# Replacements in an antibody Fv against a DUF493 domain-containing protein

Target, a DUF493 domain-containing protein from Bacteroidota: MEQEEEKDFYDRLRKELAESTSWPSDYLFKFIVATDDNKIQTIHKIFDNSGAVIESRQSRKGKYTSISVTIHLADPDAVIEYYKQVSRIEGVISL

Starting Fv, with its heavy chain (HC) and light chain (LC) each numbered sequentially: VH: EVQLVQSGAEVKKPGASVKVSCKASGYIFALSTISWVRQAPGQRLEWMGYISAIGSNTKYNEKFTGRVTITRDTSASTAYMELSSLRSEDTAVYYCARVYNYEDSSTISPFDYWGQGTLVTVSS VL: DIQMTQSPSSLSASVGDRVTITCRASQDDVEAFNWYQQKPGKAPKLLLYYGTNLQSGVPSRFSGSGSGTDYTLTISSLQPEDFATYFCQQTNYITVTFGGGTKVEIK

A model of the two together, with the target as the first chain:
Amino acid sequence: MEQEEEKDFYDRLRKELAESTSWPSDYLFKFIVATDDNKIQTIHKIFDNSGAVIESRQSRKGKYTSISVTIHLADPDAVIEYYKQVSRIEGVISL
Amino acid sequence: EVQLVQSGAEVKKPGASVKVSCKASGYIFALSTISWVRQAPGQRLEWMGYISAIGSNTKYNEKFTGRVTITRDTSASTAYMELSSLRSEDTAVYYCARVYNYEDSSTISPFDYWGQGTLVTVSS
Amino acid sequence: DIQMTQSPSSLSASVGDRVTITCRASQDDVEAFNWYQQKPGKAPKLLLYYGTNLQSGVPSRFSGSGSGTDYTLTISSLQPEDFATYFCQQTNYITVTFGGGTKVEIK
């Protein structure tokens, strides 16, 4: 096995989030993507009507866009669901 | 407290491979991006690449593309760096480091905690 | 690709001296800029992040300035424990480059 399976990864993340943080809690997502209006718009739509505060910035030459999403979430499963949705977008790096 | 503990020193022959481990403790490893850096004797730090937590995305310094593989095992809180086709100029101390994003910035630096280093000696 | 030119490569100084170290990026495309201290046989230690912010536990005699292509690390009054090598680091999205280092030696 060269890489861990997605299910095992999220099971571990859920446990670590539950152990380290009291829920509900504010959570900060951080993403980097090669600049692409469709990908950026898709990220915005994933967080539509969530109460999120989204800040984005392009690099000086516009090659990359960084996106920060601050959102109040009920539990670790809510965090994981957002990560799963964003992970469907090719080339998005989650930090 | 945050700690990154690396595997021990290695002596290798040219053409072999080496795999260095980096075990993390004291923080949420599952959210952590781990970067790898090496330093040849008396030389500057040289970035090798990283592995992100979510999606296990990797990026490598082009200098090492094709020879370096960075992986992770989240259940063991451990990251790995494997360098293949070793040459004498690969003799260096290899470090893992945690990437930490301060404020609301989305970036792959700084490196706030570093492993103790692993000396890899490649000799014929 | 961004190259980091760090100067000087070495300097000799006395306890109490003001020390200034500079880094220049080859392109104005730096997204994050950081400074590290490294003592012989040890891993680097983060000193300043994002140009000017002190890492926790770093003494206030360390300060940073600059933006764009030109960045400066200043030690206002050198102490015995500050004799070390200092490295700058830039990030321009998904790549990382270190400067060549500045060795600060006791005079």

All structures and outcomes below were computed, not measured.

1. The first mutant combined HC Leu31 to Trp in CDR-H1 with LC Tyr93 to Gly in CDR-L3. The leucine had rested on target Leu13 and Tyr83, and the tyrosine on target Ser59 and Tyr64. Predicted affinity showed a large decline from the baseline, the starting design. HC Trp31 reached target Leu13 and Leu17, LC Gly93 made little contact, and CDR-H1 lost its backbone hydrogen bonds to target Glu16. Crowding at one site or lost packing at the other may have been responsible.

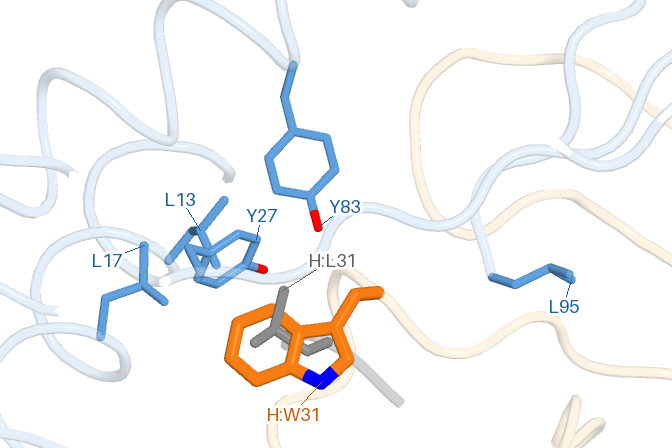
HC Leu31 to Trp near target Leu13, Leu17 and Tyr83, with the old side chain gray, the new one orange and target residues blue. Here and below, any dashes link polar atoms that lie close in one sampled model; the text counts only contacts that most of the models share.

2. HC Thr33 to Ile changed a CDR-H1 residue that only grazed target Leu95. The replacement was a predicted gain for binding and entered the baseline. The isoleucine settled against Leu95, and HC Tyr102 gained a backbone hydrogen bond to target Lys30. Exchanging a hydroxyl for more hydrocarbon probably suited the neighboring leucine.

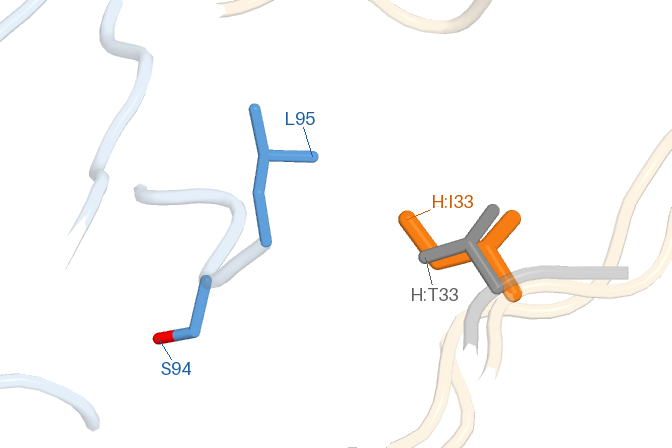
HC Thr33 to Ile beside target Ser94 and Leu95.

3. HC Ser106 to Lys in CDR-H3 came with LC Asp28 to Phe and LC Glu31 to Met in CDR-L1. The serine had lain against target Lys30, the aspartate had formed a salt bridge with target Arg60, and the glutamate had contacted target Ser59 and the Arg60 backbone. This combination was predicted to hinder binding. Both LC positions lost steady contact, and HC Lys106 made little. Removing acids and adding a base probably suited this positively charged surface poorly.

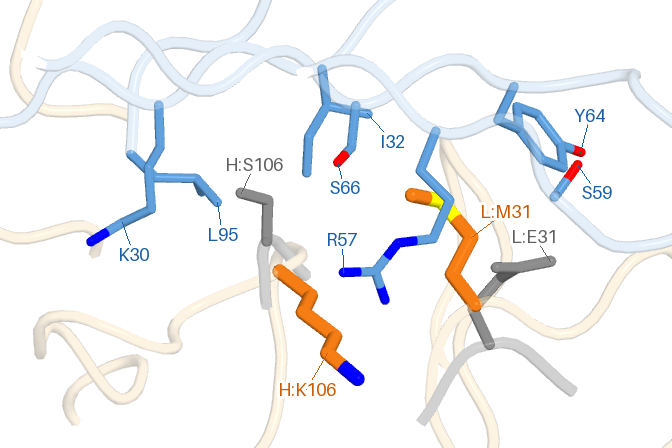
HC Ser106 to Lys and LC Glu31 to Met near target Lys30, Arg57 and Ser59.

4. HC Ala30 to Lys lengthened a CDR-H1 residue that touched target Leu13 and made a backbone hydrogen bond to target Glu16. The computed verdict on binding was unfavorable. The lysine formed a salt bridge with Glu16 but also approached target Arg12, which lost its packing with HC Thr74. Repulsion from the arginine may have outweighed the new ion pair.

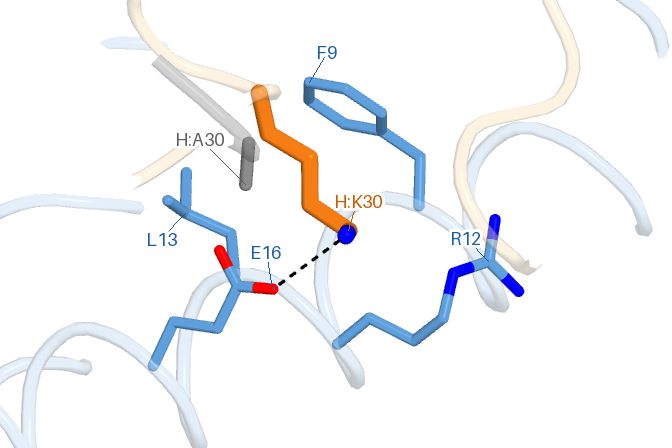
HC Ala30 to Lys among target Phe9, Arg12, Leu13 and Glu16.

5. LC Tyr93 to Thr removed a ring that lay against target Ile32 and Tyr64. Binding was expected to stay level with the baseline, and the replacement was not kept. Threonine touched both residues too, suggesting that an aromatic ring was not essential here.

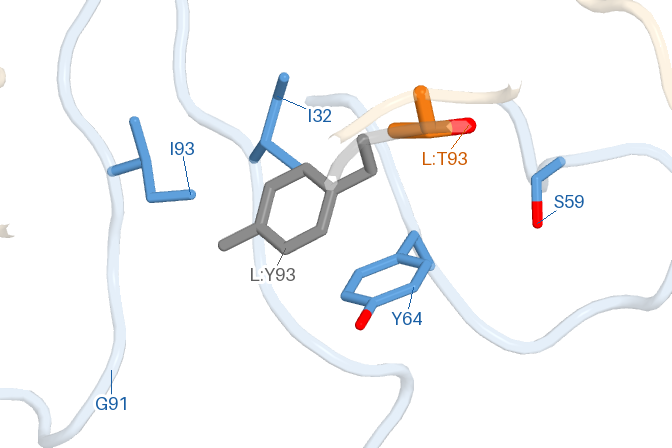
LC Tyr93 to Thr near target Ile32 and Tyr64.

6. HC Ile54 to Leu altered a CDR-H2 residue nestled against target Phe9, Tyr83 and Ser94. For this mutant, predicted affinity declined. Leucine kept the same partners, although HC Ala53 lost contact with Phe9. Since the two side chains are isomers, the site probably distinguished their shapes.

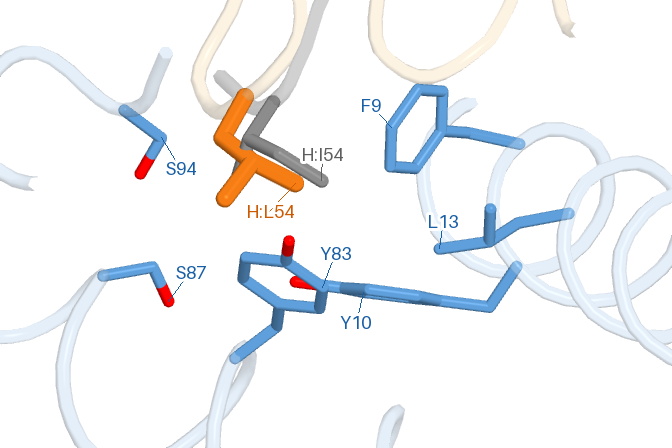
HC Ile54 to Leu among target Phe9, Tyr83 and Ser94.

7. HC Ile54 to Thr, at the same site, was paired with HC Ser105 to Gln in CDR-H3, where the backbone hydrogen-bonded to target Lys30. Predicted affinity fell far below the baseline. HC Gln105 kept that bond, while HC Thr54 retained its neighbors and added a hydrogen bond to target Ser94. A smaller, polar residue may have filled the aromatic site poorly, though the glutamine could also have contributed.

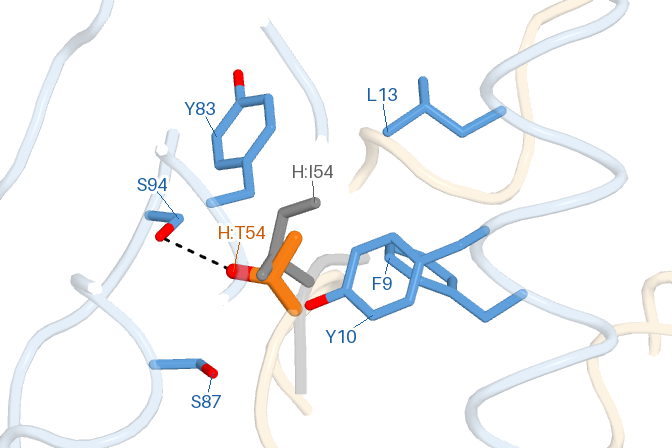
HC Ile54 to Thr near target Phe9, Tyr83 and Ser94.

8. This mutant carried HC Phe29 to Leu in CDR-H1, HC Asn57 to Thr in CDR-H2 and LC Asp28 to Asn. The old residues had, respectively, made a backbone hydrogen bond to target Glu16, brushed target Val92 and formed a salt bridge with target Arg60. The set was a modelled gain for binding, and all three joined the baseline. HC Leu29 had no steady contact, and LC Asn28 made a backbone hydrogen bond to Arg60. HC Thr57 bonded to the Val92 backbone, while HC Ser52 engaged target Ile93 and Ser94. Closer pairing with the target's C-terminal segment was a plausible cause, but no replacement could be credited alone.

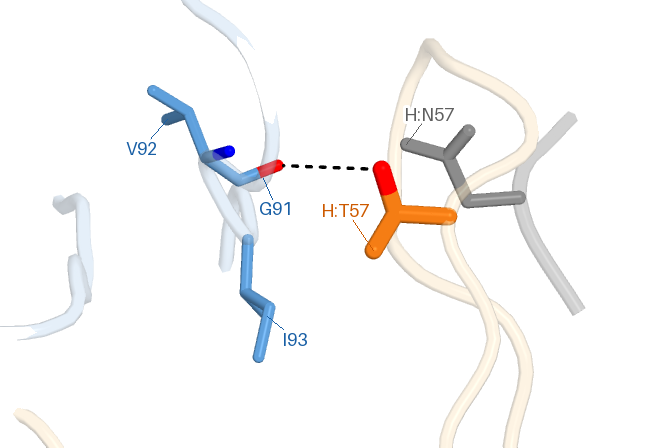
HC Asn57 to Thr beside target Gly91, Val92 and Ile93.

9. HC Ala53 to Gln enlarged a CDR-H2 residue that sat against target Ser94 and Leu95 and shared a backbone-to-backbone hydrogen bond with Ser94. The replacement was predicted to hinder binding severely. Glutamine gave up those contacts and touched target Phe9 instead, and HC Ser52 left target Ile93. The close backbone pairing probably left room only for a small side chain.

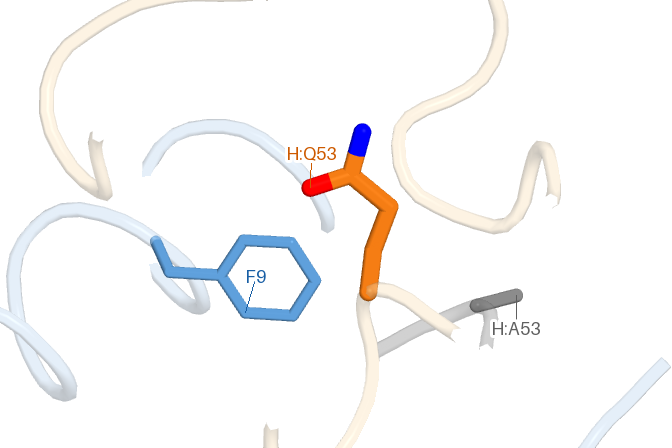
HC Ala53 to Gln near target Phe9, with the old binder laid onto the new pose.

10. HC Glu103 to Tyr in CDR-H3 accompanied LC Tyr93 to Phe and LC Val96 to Ala in CDR-L3. The glutamate had made a backbone hydrogen bond to target Lys30, the tyrosine had touched target Ser59 and Tyr64, and the valine had no steady partner. The computed verdict was strongly unfavorable. LC Phe93 packed broadly, including on target Ile32 and Arg57, and LC Ala96 stayed uninvolved. HC Tyr103 lost the Lys30 bond, and HC Ser52 its bond to target Ser94. Those losses may have outweighed the added packing.

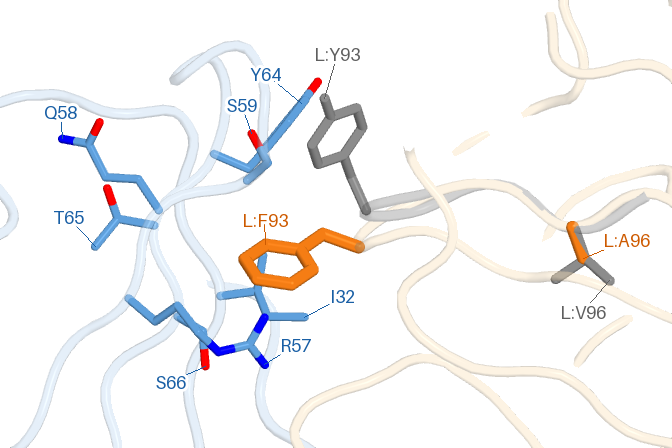
LC Tyr93 to Phe and LC Val96 to Ala, with target Ile32, Arg57 and Tyr64.

11. HC Glu103 to Gln, HC Ser105 to Trp and HC Thr107 to Trp all lay in CDR-H3. The first two positions had made backbone hydrogen bonds to target Lys30, and the third had skimmed target Ile32 and Leu95. Binding was expected to remain about level, and the baseline was retained. HC Gln103 kept its bond, HC Trp105 traded its own for packing on target Arg57, and HC Trp107 spread over target Ile32, Tyr64 and their neighbors. Lost contacts, including HC Ser106 with target Ser68, may have offset the extra surface.

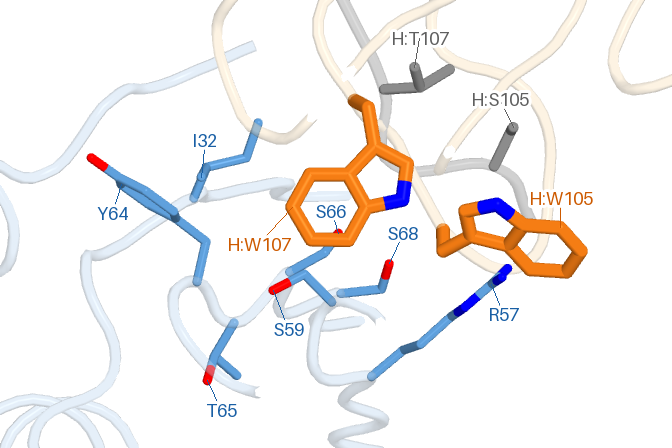
HC Thr107 to Trp and HC Ser105 to Trp near target Ile32, Arg57 and Tyr64.

12. HC Ser106 to Asp was paired with LC Ile94 to Val in CDR-L3. The serine had hydrogen-bonded to target Ser68, and the isoleucine had touched target Tyr64 and Ile93. Predicted affinity improved, and both replacements passed into the baseline. HC Asp106 formed a salt bridge with target Arg57 and a hydrogen bond to target Ser66, while LC Val94 kept only Tyr64. An acid on this basic surface was the likelier explanation, although it was not tested alone.

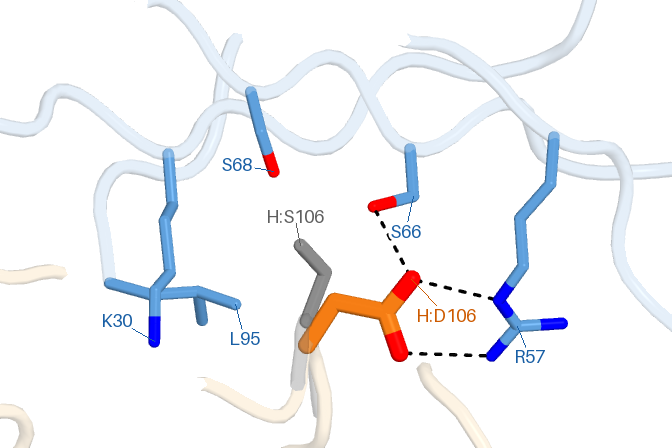
HC Ser106 to Asp among target Lys30, Arg57, Ser66 and Ser68.

13. Next came HC Ile54 to Gln, HC Ser105 to Tyr and LC Asn28 to Gln. The isoleucine had packed against target Phe9, Tyr83 and Ser94, while the others had hydrogen-bonded to target Lys30 and Arg60, respectively. Predicted affinity dropped steeply from the baseline. The binder shifted, all three new residues made only glancing contact, and the CDR-H2 bonds to Ser94 disappeared. A polar side chain in the aromatic site may have helped loosen that loop.

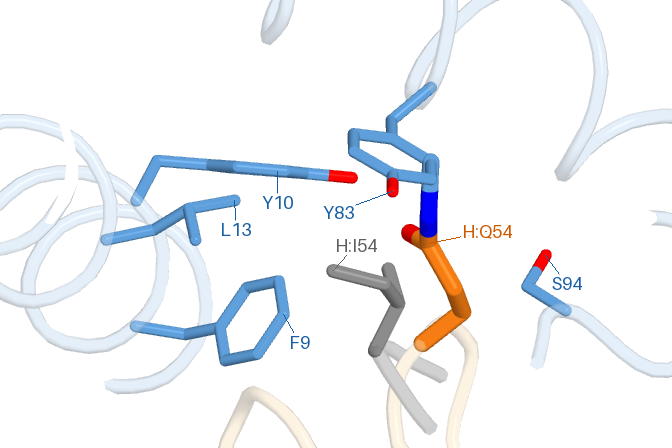
HC Ile54 to Gln near target Phe9, Tyr83 and Ser94.

14. HC Asn101 to Tyr in CDR-H3 came with LC Val30 to Gln and LC Glu31 to His in CDR-L1. The asparagine had grazed target Lys30 and Leu95, and the valine target Arg60. The glutamate had formed a salt bridge with target Arg57 and contacted target Ser59 and the Arg60 backbone. The mutant was a large predicted loss for binding. HC Tyr101 packed on Leu95, but the pose moved, LC Gln30 had no steady partner and LC His31 merely brushed Ser59. Losing the acid probably contributed.

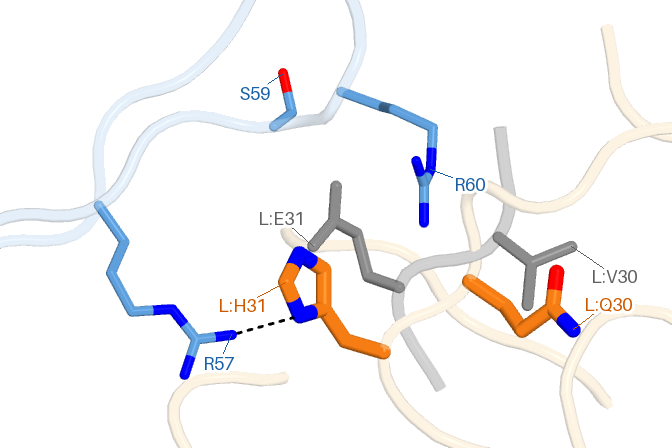
LC Glu31 to His and LC Val30 to Gln near target Arg57, Ser59 and Arg60.

15. LC Tyr93 to Trp enlarged a residue that now touched target Ile32, Ser59 and Tyr64 and hydrogen-bonded to target Arg57. It was predicted to hinder binding greatly. Tryptophan packed more widely but lost the hydrogen bond, and distant HC contacts with target Glu4 and Ile93 weakened. Because threonine had been tolerated on an earlier baseline, excess bulk seemed a likelier cause than the missing bond alone.

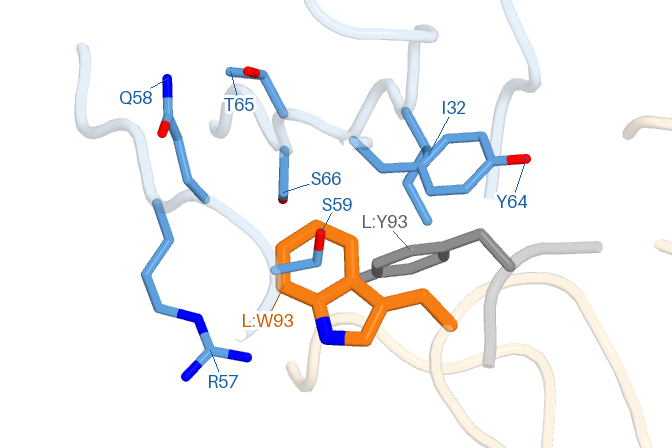
LC Tyr93 to Trp among target Ile32, Arg57, Ser59 and Tyr64.

16. This mutant combined HC Leu31 to Asp with HC Asp104 to Tyr and HC Asp106 to Ile in CDR-H3. The first two had rested on target Leu13 and Leu28, respectively, and the last had bonded to target Arg57 and Ser66. The computed verdict was very unfavorable. HC Asp31 lost contact, HC Tyr104 only skimmed Arg57, and HC Ile106 packed on target Ile32 and Ser66 without polar bonds. Adding charge beside a leucine while removing it beside an arginine probably mismatched both surfaces.

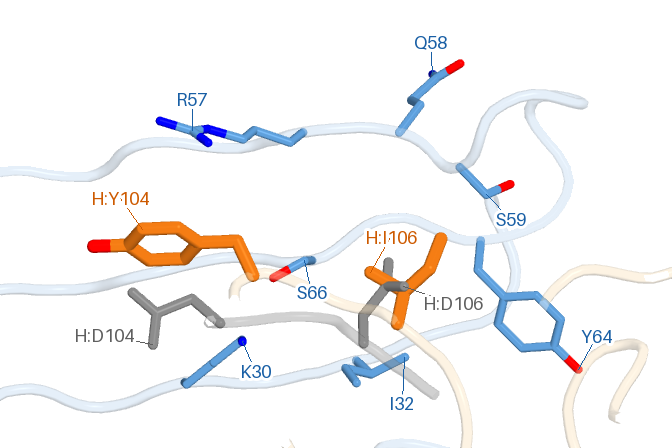
HC Asp106 to Ile and HC Asp104 to Tyr near target Ile32, Arg57 and Ser66, with the old binder laid onto the new pose.

17. HC Ala53 to Val and HC Lys59 to Glu in CDR-H2 were joined by LC Asp29 to Lys in CDR-L1. The alanine had paired with the target Ser94 backbone, the lysine had lain on target Ile93, and the aspartate on target Lys61. Binding was expected to decrease relative to the baseline. LC Lys29 still touched Lys61, but HC Glu59 hardly reached Ile93. HC Val53 left Ser94 for target Phe9, as glutamine had, again suggesting limited room.

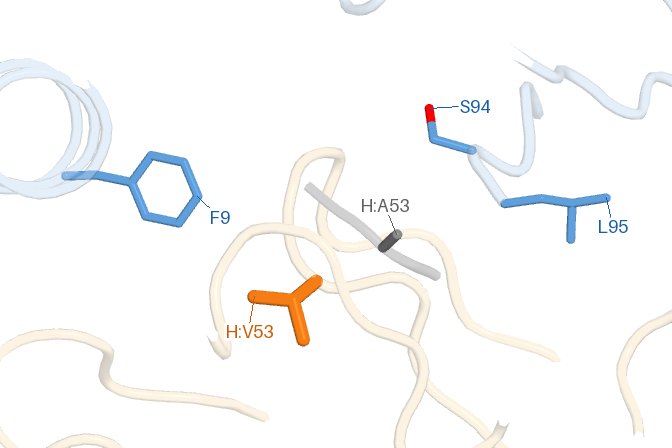
HC Ala53 to Val with target Phe9, Ser94 and Leu95.

18. HC Ile54 to Met and LC Asp29 to Tyr changed the residues against target Phe9, Tyr83 and Ser94 and against target Lys61, respectively. Predicted affinity declined sharply. HC Met54 exchanged Ser94 for target Leu13, LC Tyr29 added packing on target Arg60, and HC Ala53 lost target Leu95. A flexible methionine may have seated CDR-H2 less well, though removing an acid beside basic residues could also have mattered.

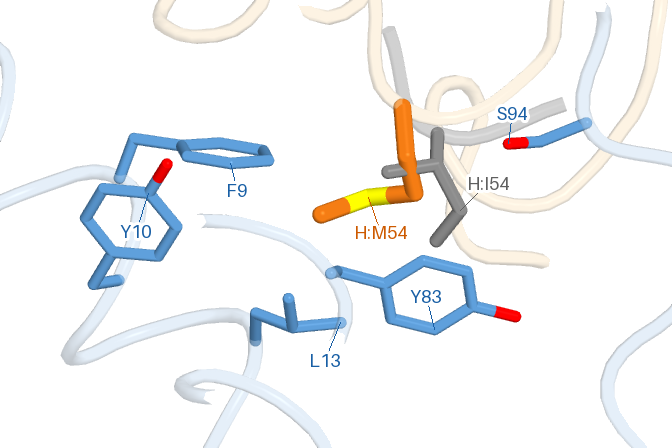
HC Ile54 to Met among target Phe9, Leu13, Tyr83 and Ser94.

The best design was mutant 12, which had a confidently modelled interface and was predicted to bind far better than the start. It carried HC Phe29 to Leu, Thr33 to Ile, Asn57 to Thr and Ser106 to Asp, with LC Asp28 to Asn and Ile94 to Val.

Final sequence: VH: EVQLVQSGAEVKKPGASVKVSCKASGYILALSIISWVRQAPGQRLEWMGYISAIGSTTKYNEKFTGRVTITRDTSASTAYMELSSLRSEDTAVYYCARVYNYEDSDTISPFDYWGQGTLVTVSS VL: DIQMTQSPSSLSASVGDRVTITCRASQNDVEAFNWYQQKPGKAPKLLLYYGTNLQSGVPSRFSGSGSGTDYTLTISSLQPEDFATYFCQQTNYVTVTFGGGTKVEIK

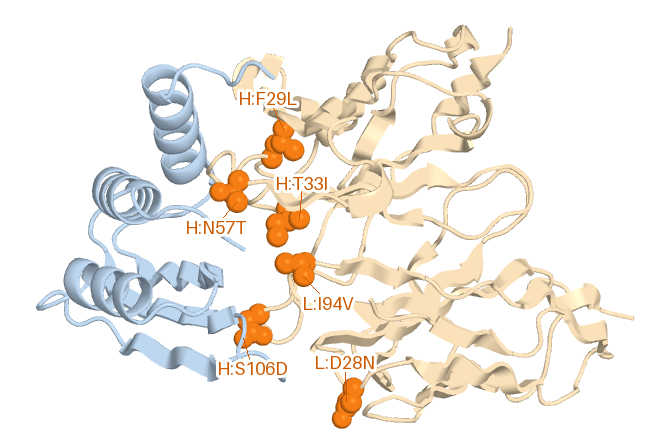
The final complex, with the target pale blue, the binder pale orange and side chains that differ from the start as orange spheres.

Against the target's helices and C-terminal segment, the predictions favored a close, largely nonpolar fit. That meant isoleucine at HC 54 against target Phe9 and Tyr83, and small residues at HC 52, 53 and 57 bonding to the target backbone at Val92 and Ser94. Alanine at HC 30 and leucine at HC 31 were best left in place. Isoleucine at HC 33 was the only replacement predicted to help alone, although its contact with target Leu95 did not persist in the final model.

On the basic surface, the predictions favored acids at HC 106 and LC 31 facing target Arg57, a hydrogen-bonding residue at LC 28 beside target Arg60, and tyrosine at LC 93 against target Ile32 and Tyr64, where threonine was once tolerated. They argued against enlarging HC 53, reshaping HC 54, placing lysine at HC 30 or removing the acids near target Arg57. Larger aromatic residues often added contact, but no mutant that introduced one improved predicted binding.